Fitting a minibinder to a DUF1486 protein from Pseudovibrio

The site on this Pseudovibrio protein, which contains a DUF1486 domain, poses a mixed chemical problem. Its strands expose aliphatic and aromatic side chains, with charged and polar groups close by. A binder has to cover the greasy surface without crowding it or burying a charge that has no partner.

Target sequence: MNKVKLAAAGAALALSTAVAGATEATDLLSKFYEVADSRPFDRAKLAEFYADDMVDHNGHDGQNAKQAALDTFTALAAGAPDSRHELGMVEPVGDDKVLIYWRYKGTNTDGLFGSEANGNTFDIAGFEVYRVEDGKIREFWHVEELASMGEQLATKK

Starting binder, 66 residues: MSDTLTEEQKEKIAKYGIEAPKNEEEAQEALEWVKGQIANDDDLSDEEMDDLLLILLVYLRDYPVK

Modelled complex:
Amino acid sequence: MNKVKLAAAGAALALSTAVAGATEATDLLSKFYEVADSRPFDRAKLAEFYADDMVDHNGHDGQNAKQAALDTFTALAAGAPDSRHELGMVEPVGDDKVLIYWRYKGTNTDGLFGSEANGNTFDIAGFEVYRVEDGKIREFWHVEELASMGEQLATKK
Amino acid sequence: MSDTLTEEQKEKIAKYGIEAPKNEEEAQEALEWVKGQIANDDDLSDEEMDDLLLILLVYLRDYPVK
Repeated sequence: MNKVKLAAAGAALALSTAVAGATEATDLLSKFYEVADSRPFDRAKLAEFYADDMVDHNGHDGQNAKQAALDTFTALAAGAPDSRHELGMVEPVGDDKVLIYWRYKGTNTDGLFGSEANGNTFDIAGFEVYRVEDGKIREFWHVEELASMGEQLATKK
Repeated sequence: MSDTLTEEQKEKIAKYGIEAPKNEEEAQEALEWVKGQIANDDDLSDEEMDDLLLILLVYLRDYPVK
């Protein structure tokens, strides 16, 4: 069972590892959004998904990206407790990235982002790329319909 | 809602030579093209990545991509 089986096992293991890696990354991000949308919101649990030195490529210079992301999800949970990310796409891209499409839906029950708590509903799309390293989110790129969200939150009922 | 883009954003998308999809099949082709760009270039600038994601956001929001 020695060297001949080892070579075959090595090749099969490599393929199995590559498939498991892509599955693990997409599963990580699916679980991330489950936690992000859970109520009561568990900031400490969501923090476990991020590398401490995570980079937000759309963030502000000098910002701690991990804390800024956690602050954002905290604010979403506070202002729109019924909000959730409806994942439409969670797909591996390349060796270590995940492409995500979602719709983010909710009700401005409690004053989302300091807006007036007017009960307006919102439904916006987002496309994101996450790079996963060592079972954690290491880098993040994102675009969202934020102008549309502002209009939806301001629209009179 | 389709008219929320700035003229600047429309020009950014036009530079990539991908036409707005007319149906689900063309939308899927645009998606696969963008995924190919991301998968094949580890050195995309932040601007290039933003442009690629903007293409997806603009072209796919009217098609049944969940």

Nothing here is measured in an experiment: the structures and binding effects are all computed predictions. Every swap is made in the binder, and each mutant is compared with the template, the best design so far, which is initially the starting binder.

1. Q: Does M49→Y + D50→Y give the target a stronger partner than the template? A: No, a predicted equivalent, so the template stays. In binder helix 3, Y49 covers target V129 and W141 just as methionine does. Y50 gives up aspartate's hydrogen bond to target N58 and rests on target V143, while binder D41 gains a salt bridge to target K97. The new contacts may offset the lost bond.

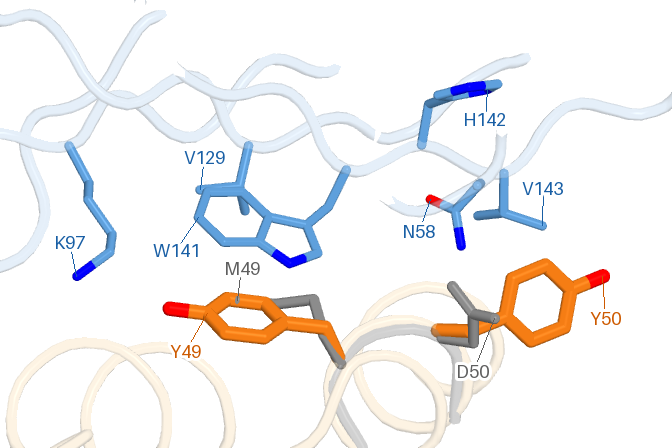
M49→Y + D50→Y near target N58, V129, W141 and V143, with old side chains gray, new ones orange and target residues blue. Throughout, dashed lines are the polar contacts of just the one model drawn; the text counts only contacts that most of the models share.

2. Q: Does L53→V + L57→Y improve binding, or is it a liability? A: It is a large predicted liability. In the template, these helix 3 leucines lie across the target's strands, L53 on F127, V129 and W141 through V143, and L57 on A125, F127 and V143 through E145. The mutant cannot be placed reliably. Valine may reach too little and tyrosine too far, though either could be responsible.

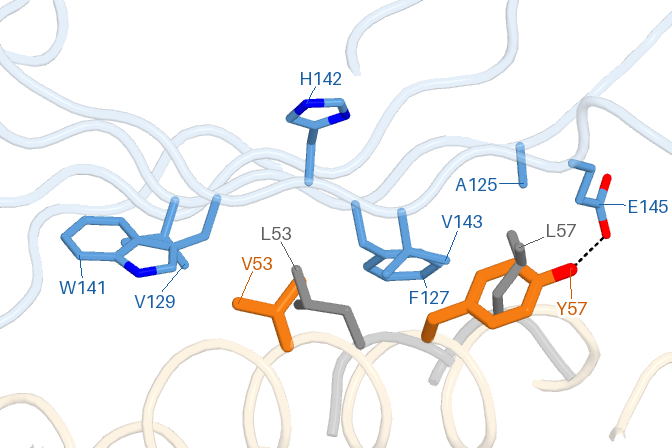
L53→V + L57→Y near target A125, F127, V129, W141 and V143.

3. Q: Would L53→W + L54→Y count as affinity maturation? A: No, predicted affinity erodes sharply. Binder L53 is already closely surrounded, while its neighbor L54 only grazes target V143. The mutant yields no dependable binding arrangement to inspect. With both a smaller and a larger residue at 53 appearing in losing pairs, a snug fit for leucine is a reasonable inference.

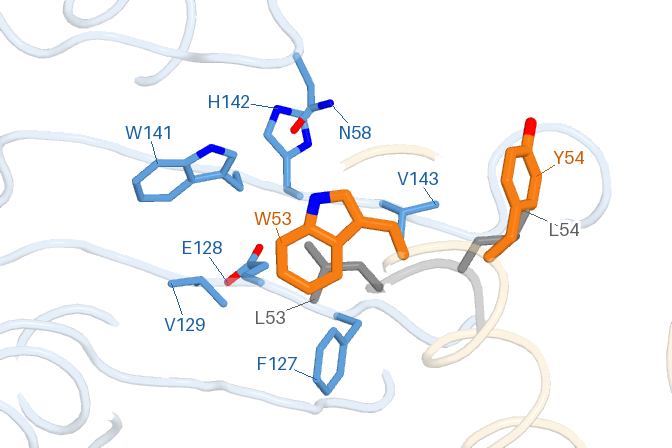
L53→W + L54→Y near target F127, V129, W141 and V143.

4. Q: Plainly, does A39→F + R61→Q help or harm binding? A: It harms predicted binding greatly. In binder helix 2, A39 skims target V93 and G94, and phenylalanine presses against both. In helix 3, neutral Q61 cannot keep arginine's salt bridge to target E145 and hardly reaches it. The added packing does not rescue the pair, and these contacts do not settle which swap costs more.

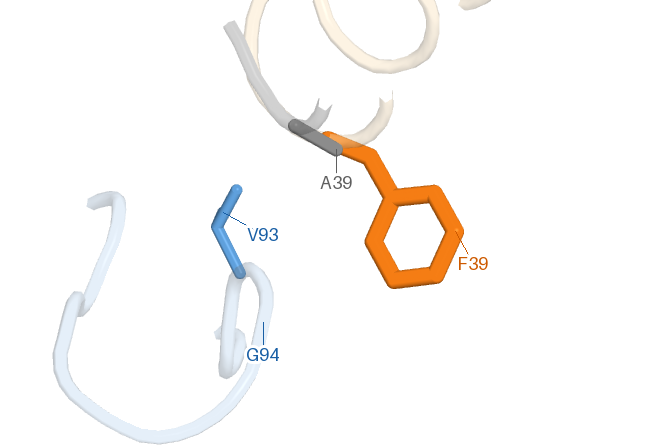
A39→F beside target V93 and G94.

5. Q: Is the target offered a stronger partner by I38→A + L60→I? A: No, a much weaker one in the prediction. Binder I38, in helix 2, normally meets target V93, and L60, in helix 3, meets target F127. No trustworthy complex emerges for the mutant. Alanine removes most of a nonpolar side chain and isoleucine branches closer to the backbone, so disturbed packing is plausible at either position.

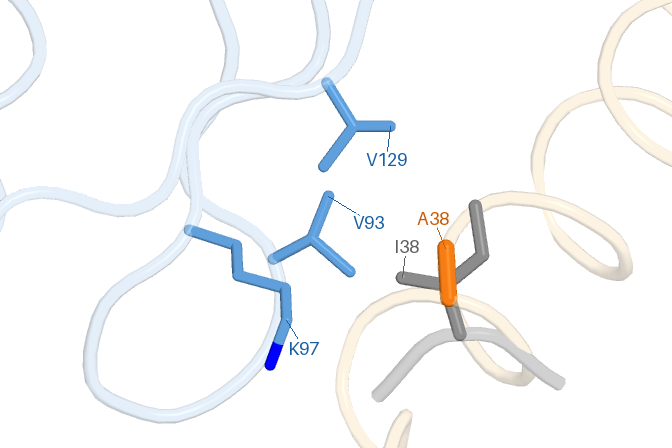
I38→A near target V93, K97 and V129, with the mutant overlaid on the template's pose.

6. Q: Is D50→S + L57→P an improvement or a liability? A: A predicted liability. Binder S50 preserves the hydrogen bond to target N58, but P57 retains only target F127 from leucine's broad footprint. Proline also lacks the backbone NH that a helix uses for hydrogen bonding, making it the likelier culprit. New contacts from binder I38 to target V129 and binder D46 to target W141 do not compensate.

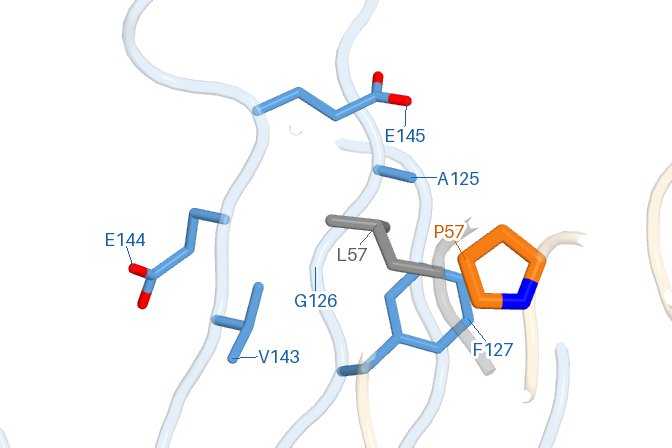
L57→P near target A125, F127, V143 and E145.

7. Q: Does K35→Y + D46→E mature affinity? A: No, computed affinity falls steeply. Binder K35, in helix 2, pairs its charge with target E91 and lays its carbon chain on target V93 and L99. Binder D46, in helix 3, hydrogen-bonds to target H57. The mutant's position on the target is uncertain. Tyrosine cannot supply the charge and glutamate lengthens the acid's reach, so either polar link may suffer.

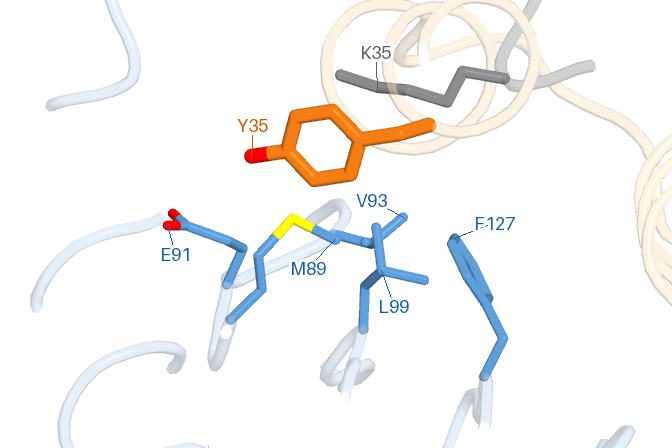
K35→Y near target E91, V93 and L99.

8. Q: Does D50→Y + R61→V help or harm? A: Neither, really, according to the prediction, and the template stays. Binder Y50 again trades the bond to target N58 for packing on target V143. Binder V61 loses the salt bridge and only brushes target R103, A125 and E145. That bridge is apparently dispensable here, which cautions against blaming its loss alone for mutant 4.

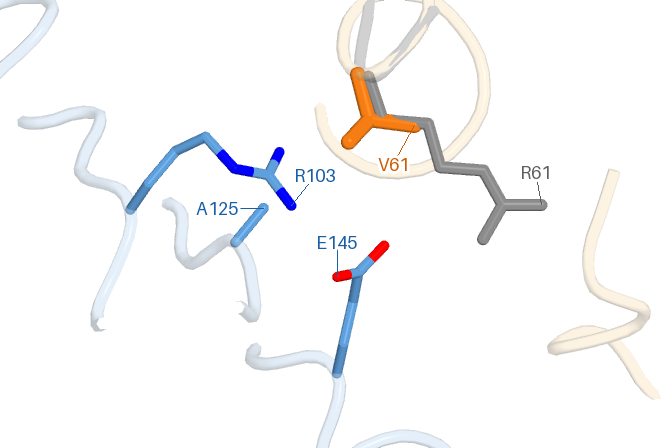
R61→V near target R103, A125 and E145.

9. Q: Would L31→M + K66→R make a stronger partner for the target? A: No, a weaker one is predicted. In binder helix 2, M31 sits against target M89 as leucine does. At the binder's C-terminus, R66 loses lysine's faint touch on target G88 and finds no lasting replacement. Such small contact changes do not explain the decline.

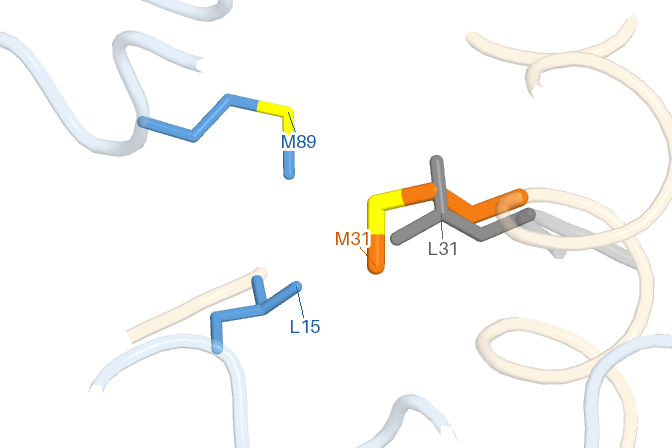
L31→M near target L15 and M89.

10. Q: Does A39→S + M49→T benefit binding, or burden it? A: It is a heavy burden on modelled binding. Binder A39 lies lightly against target V93 and G94, while M49 covers target V129 and W141. The mutant has no credible docked structure. Since tyrosine is tolerated at 49 in mutant 1, short, polar threonine may cover that patch poorly, though serine's share is unknown.

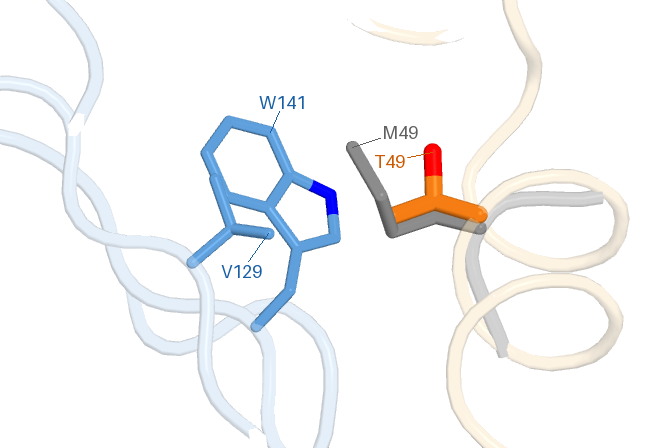
M49→T beside target V129 and W141.

11. Q: Is K35→P + V65→Y an affinity-maturing change? A: No, predicted affinity drops a long way. Binder P35 keeps target L99 but loses V93 and the E91 salt bridge, and it may distort helix 2. In the binder's tail, Y65 adds target G88 to valine's contacts with M89 and Y101. The binder shifts, separating its L53, L57 and R61 from target V129, E144 and E145, respectively. Fresh contacts from binder A39 and D46 do not make up the loss.

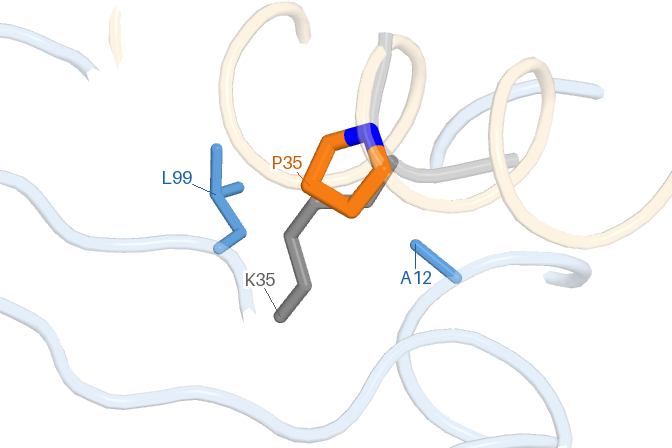
K35→P near target A12 and L99.

12. Q: Put plainly, is A39→L + L54→A helpful or harmful? A: Harmful, in the computed complex. Binder position 39 only grazes target V93 and G94 before and after, and position 54 does the same with target V143. The contacts offer no explanation, although altered packing within the binder is possible.

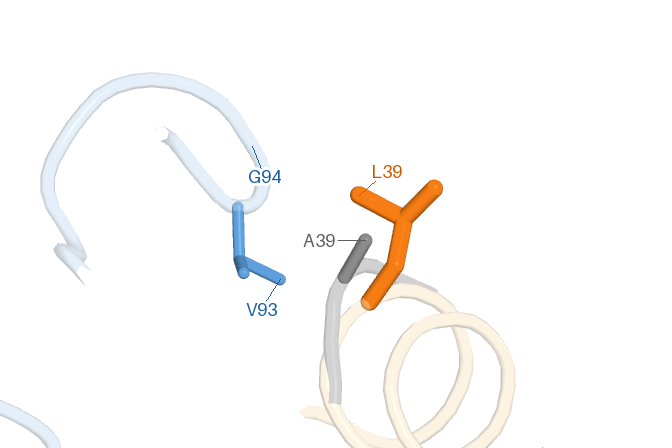
A39→L beside target V93 and G94.

13. Q: Does the target get a stronger partner from L60→S + V65→P? A: Yes, a stronger predicted partner, which becomes the template. Binder S60 touches target Y101 instead of leucine's F127. Binder P65 keeps target M89 and Y101 and adds F127, and binder A39 settles onto target V93. A smaller residue at 60 may make room for proline's ring, which suits aromatic faces and can stiffen a loop. Neither swap is tested alone.

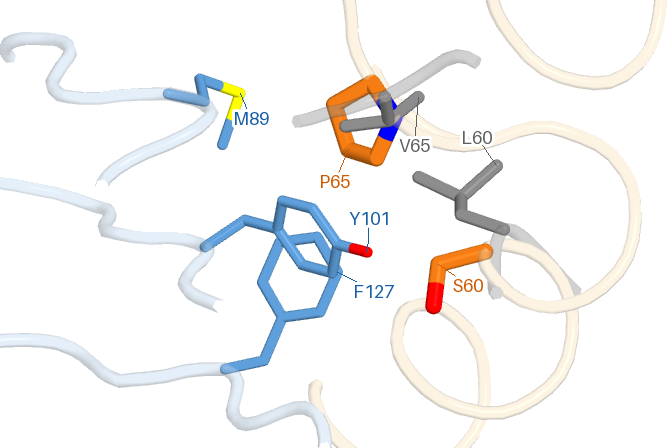
L60→S + V65→P near target M89, Y101 and F127.

14. Q: Is L5→Y + Y16→H an asset or a liability? A: Neither; it is predicted to be neutral and is not kept. Neither original residue contacts the target steadily. Y5, in the binder's opening loop, just reaches target A147, while H16, in helix 1, stays uninvolved. Binder T4 meets target E145, and binder D3 forms a backbone hydrogen bond with target S148. These gains may be offset by D3 approaching like-charged target E151 and binder D50 losing its bond to target N58.

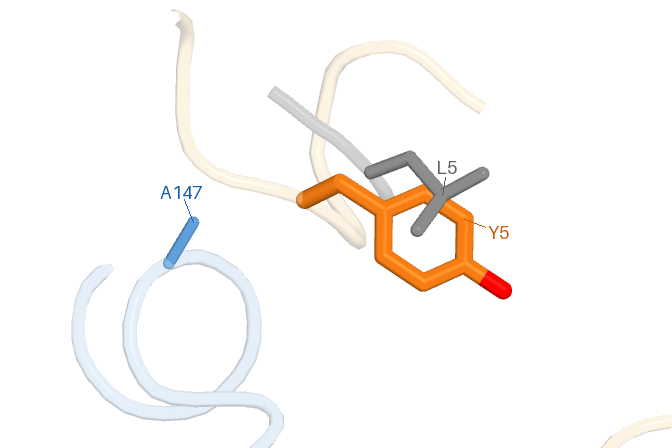
L5→Y beside target A147.

15. Q: Would D50→K + L57→F be considered affinity-maturing? A: No, it erodes predicted affinity. Binder K50 lies against target H57 and N58, now bonding to the H57 backbone. Binder F57 keeps target F127 and V143 through E145 but loses A125 and G126. Despite some new packing elsewhere, binder D42 loses its salt bridge to target K97, binder L53 and P65 slip off target V143 and M89, and binder D46 nears like-charged target E139. A rigid ring may fit here less well than leucine, though the charge reversal could also contribute.

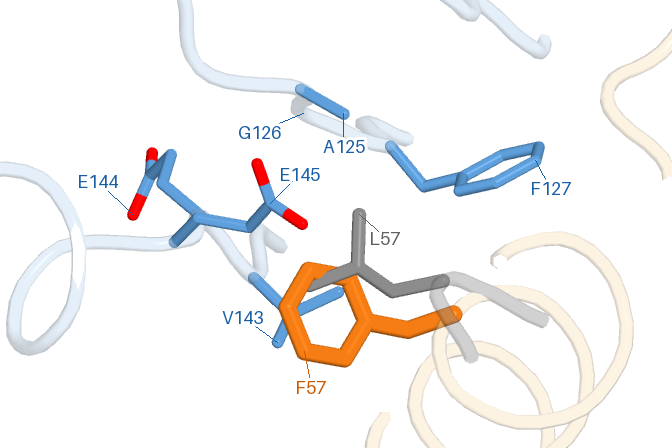
L57→F near target A125, G126, F127 and V143.

16. Q: Does M1→A + I38→W help binding or hurt it? A: It hurts predicted binding badly. Binder A1 loses methionine's fleeting touches on target R103, D123, E145 and S148. Binder W38 leaves target V93 for L99 and V129, while binder L53 loses V129 and the salt bridge from binder D42 to target K97 breaks. The bulky indole may be displacing its neighbors.

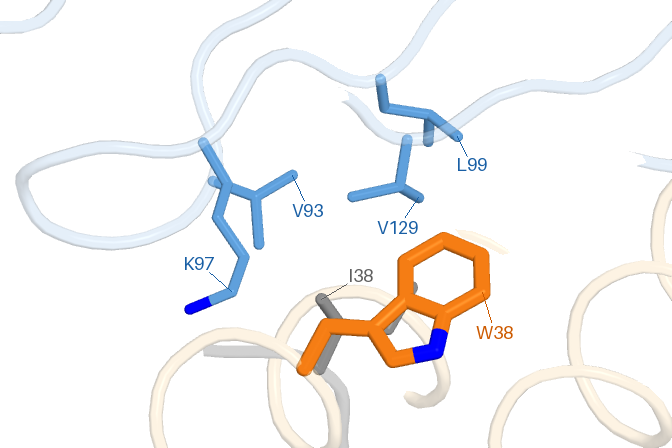
I38→W near target V93, K97, L99 and V129.

17. Q: Does L5→Y + A20→P give the target a stronger partner than the template? A: Yes, a stronger one is predicted, and both swaps are kept. Binder Y5 again brushes target A147. Binder T4 gains packing on target E145 and a backbone hydrogen bond with target S148, although binder D3 nears the negative charge of target E151. Binder position 20, in a loop, has no steady target contact either way, so proline may act by restraining the binder's shape. Mutant 14 shows that Y5 does not guarantee a gain.

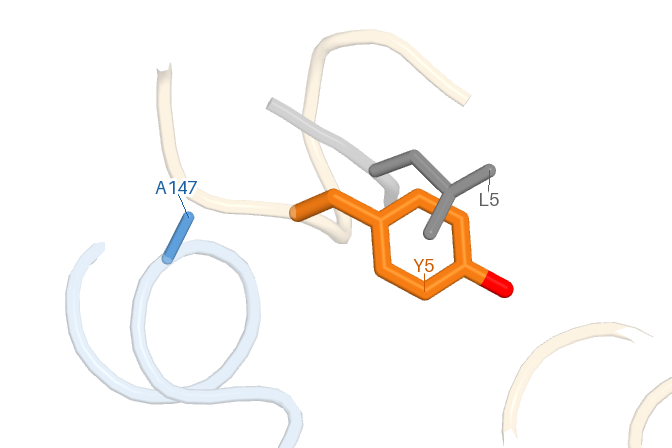
L5→Y beside target A147.

Mutant 17 is the best design overall. It carries L5→Y + A20→P + L60→S + V65→P and is predicted to bind far better than the starting binder, with a confidently modelled interface.

Final binder: MSDTYTEEQKEKIAKYGIEPPKNEEEAQEALEWVKGQIANDDDLSDEEMDDLLLILLVYSRDYPPK

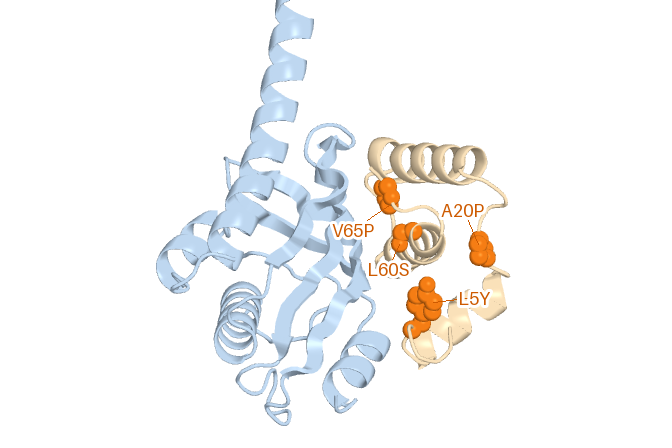
The final complex, with the target pale blue, the binder pale orange and side chains that differ from the start as orange spheres.

What does this target want? Because the swaps come in pairs, single-position preferences are inferences. The predictions favor a nonpolar center of well-matched size: binder L53, L56 and L57 over the strand surface around target F127 and V143, isoleucine at 38 against target V93, and methionine or tyrosine at 49 over target V129 and W141. Near target M89, Y101 and F127, they favor keeping binder L31 and combining a small serine at 60 with proline at 65.

At the rim, the favored design keeps the positive charge of binder K35 beside target E91 and the short acid of binder D46 beside target H57. Binder positions 50 and 61 appear more forgiving. With Y5 and P20 present, binder D3 and T4 hydrogen-bond to the target S148 backbone, and binder Q9 to that of target E144.

The predictions argue against proline at binder helix positions 35 and 57, aromatic rings at 38, 53 or 57, shrinking 38, 49 or 53, and replacing alanine at 39. They favor proline in the loops at 20 and 65, alongside its partner swaps, with the central leucines left intact.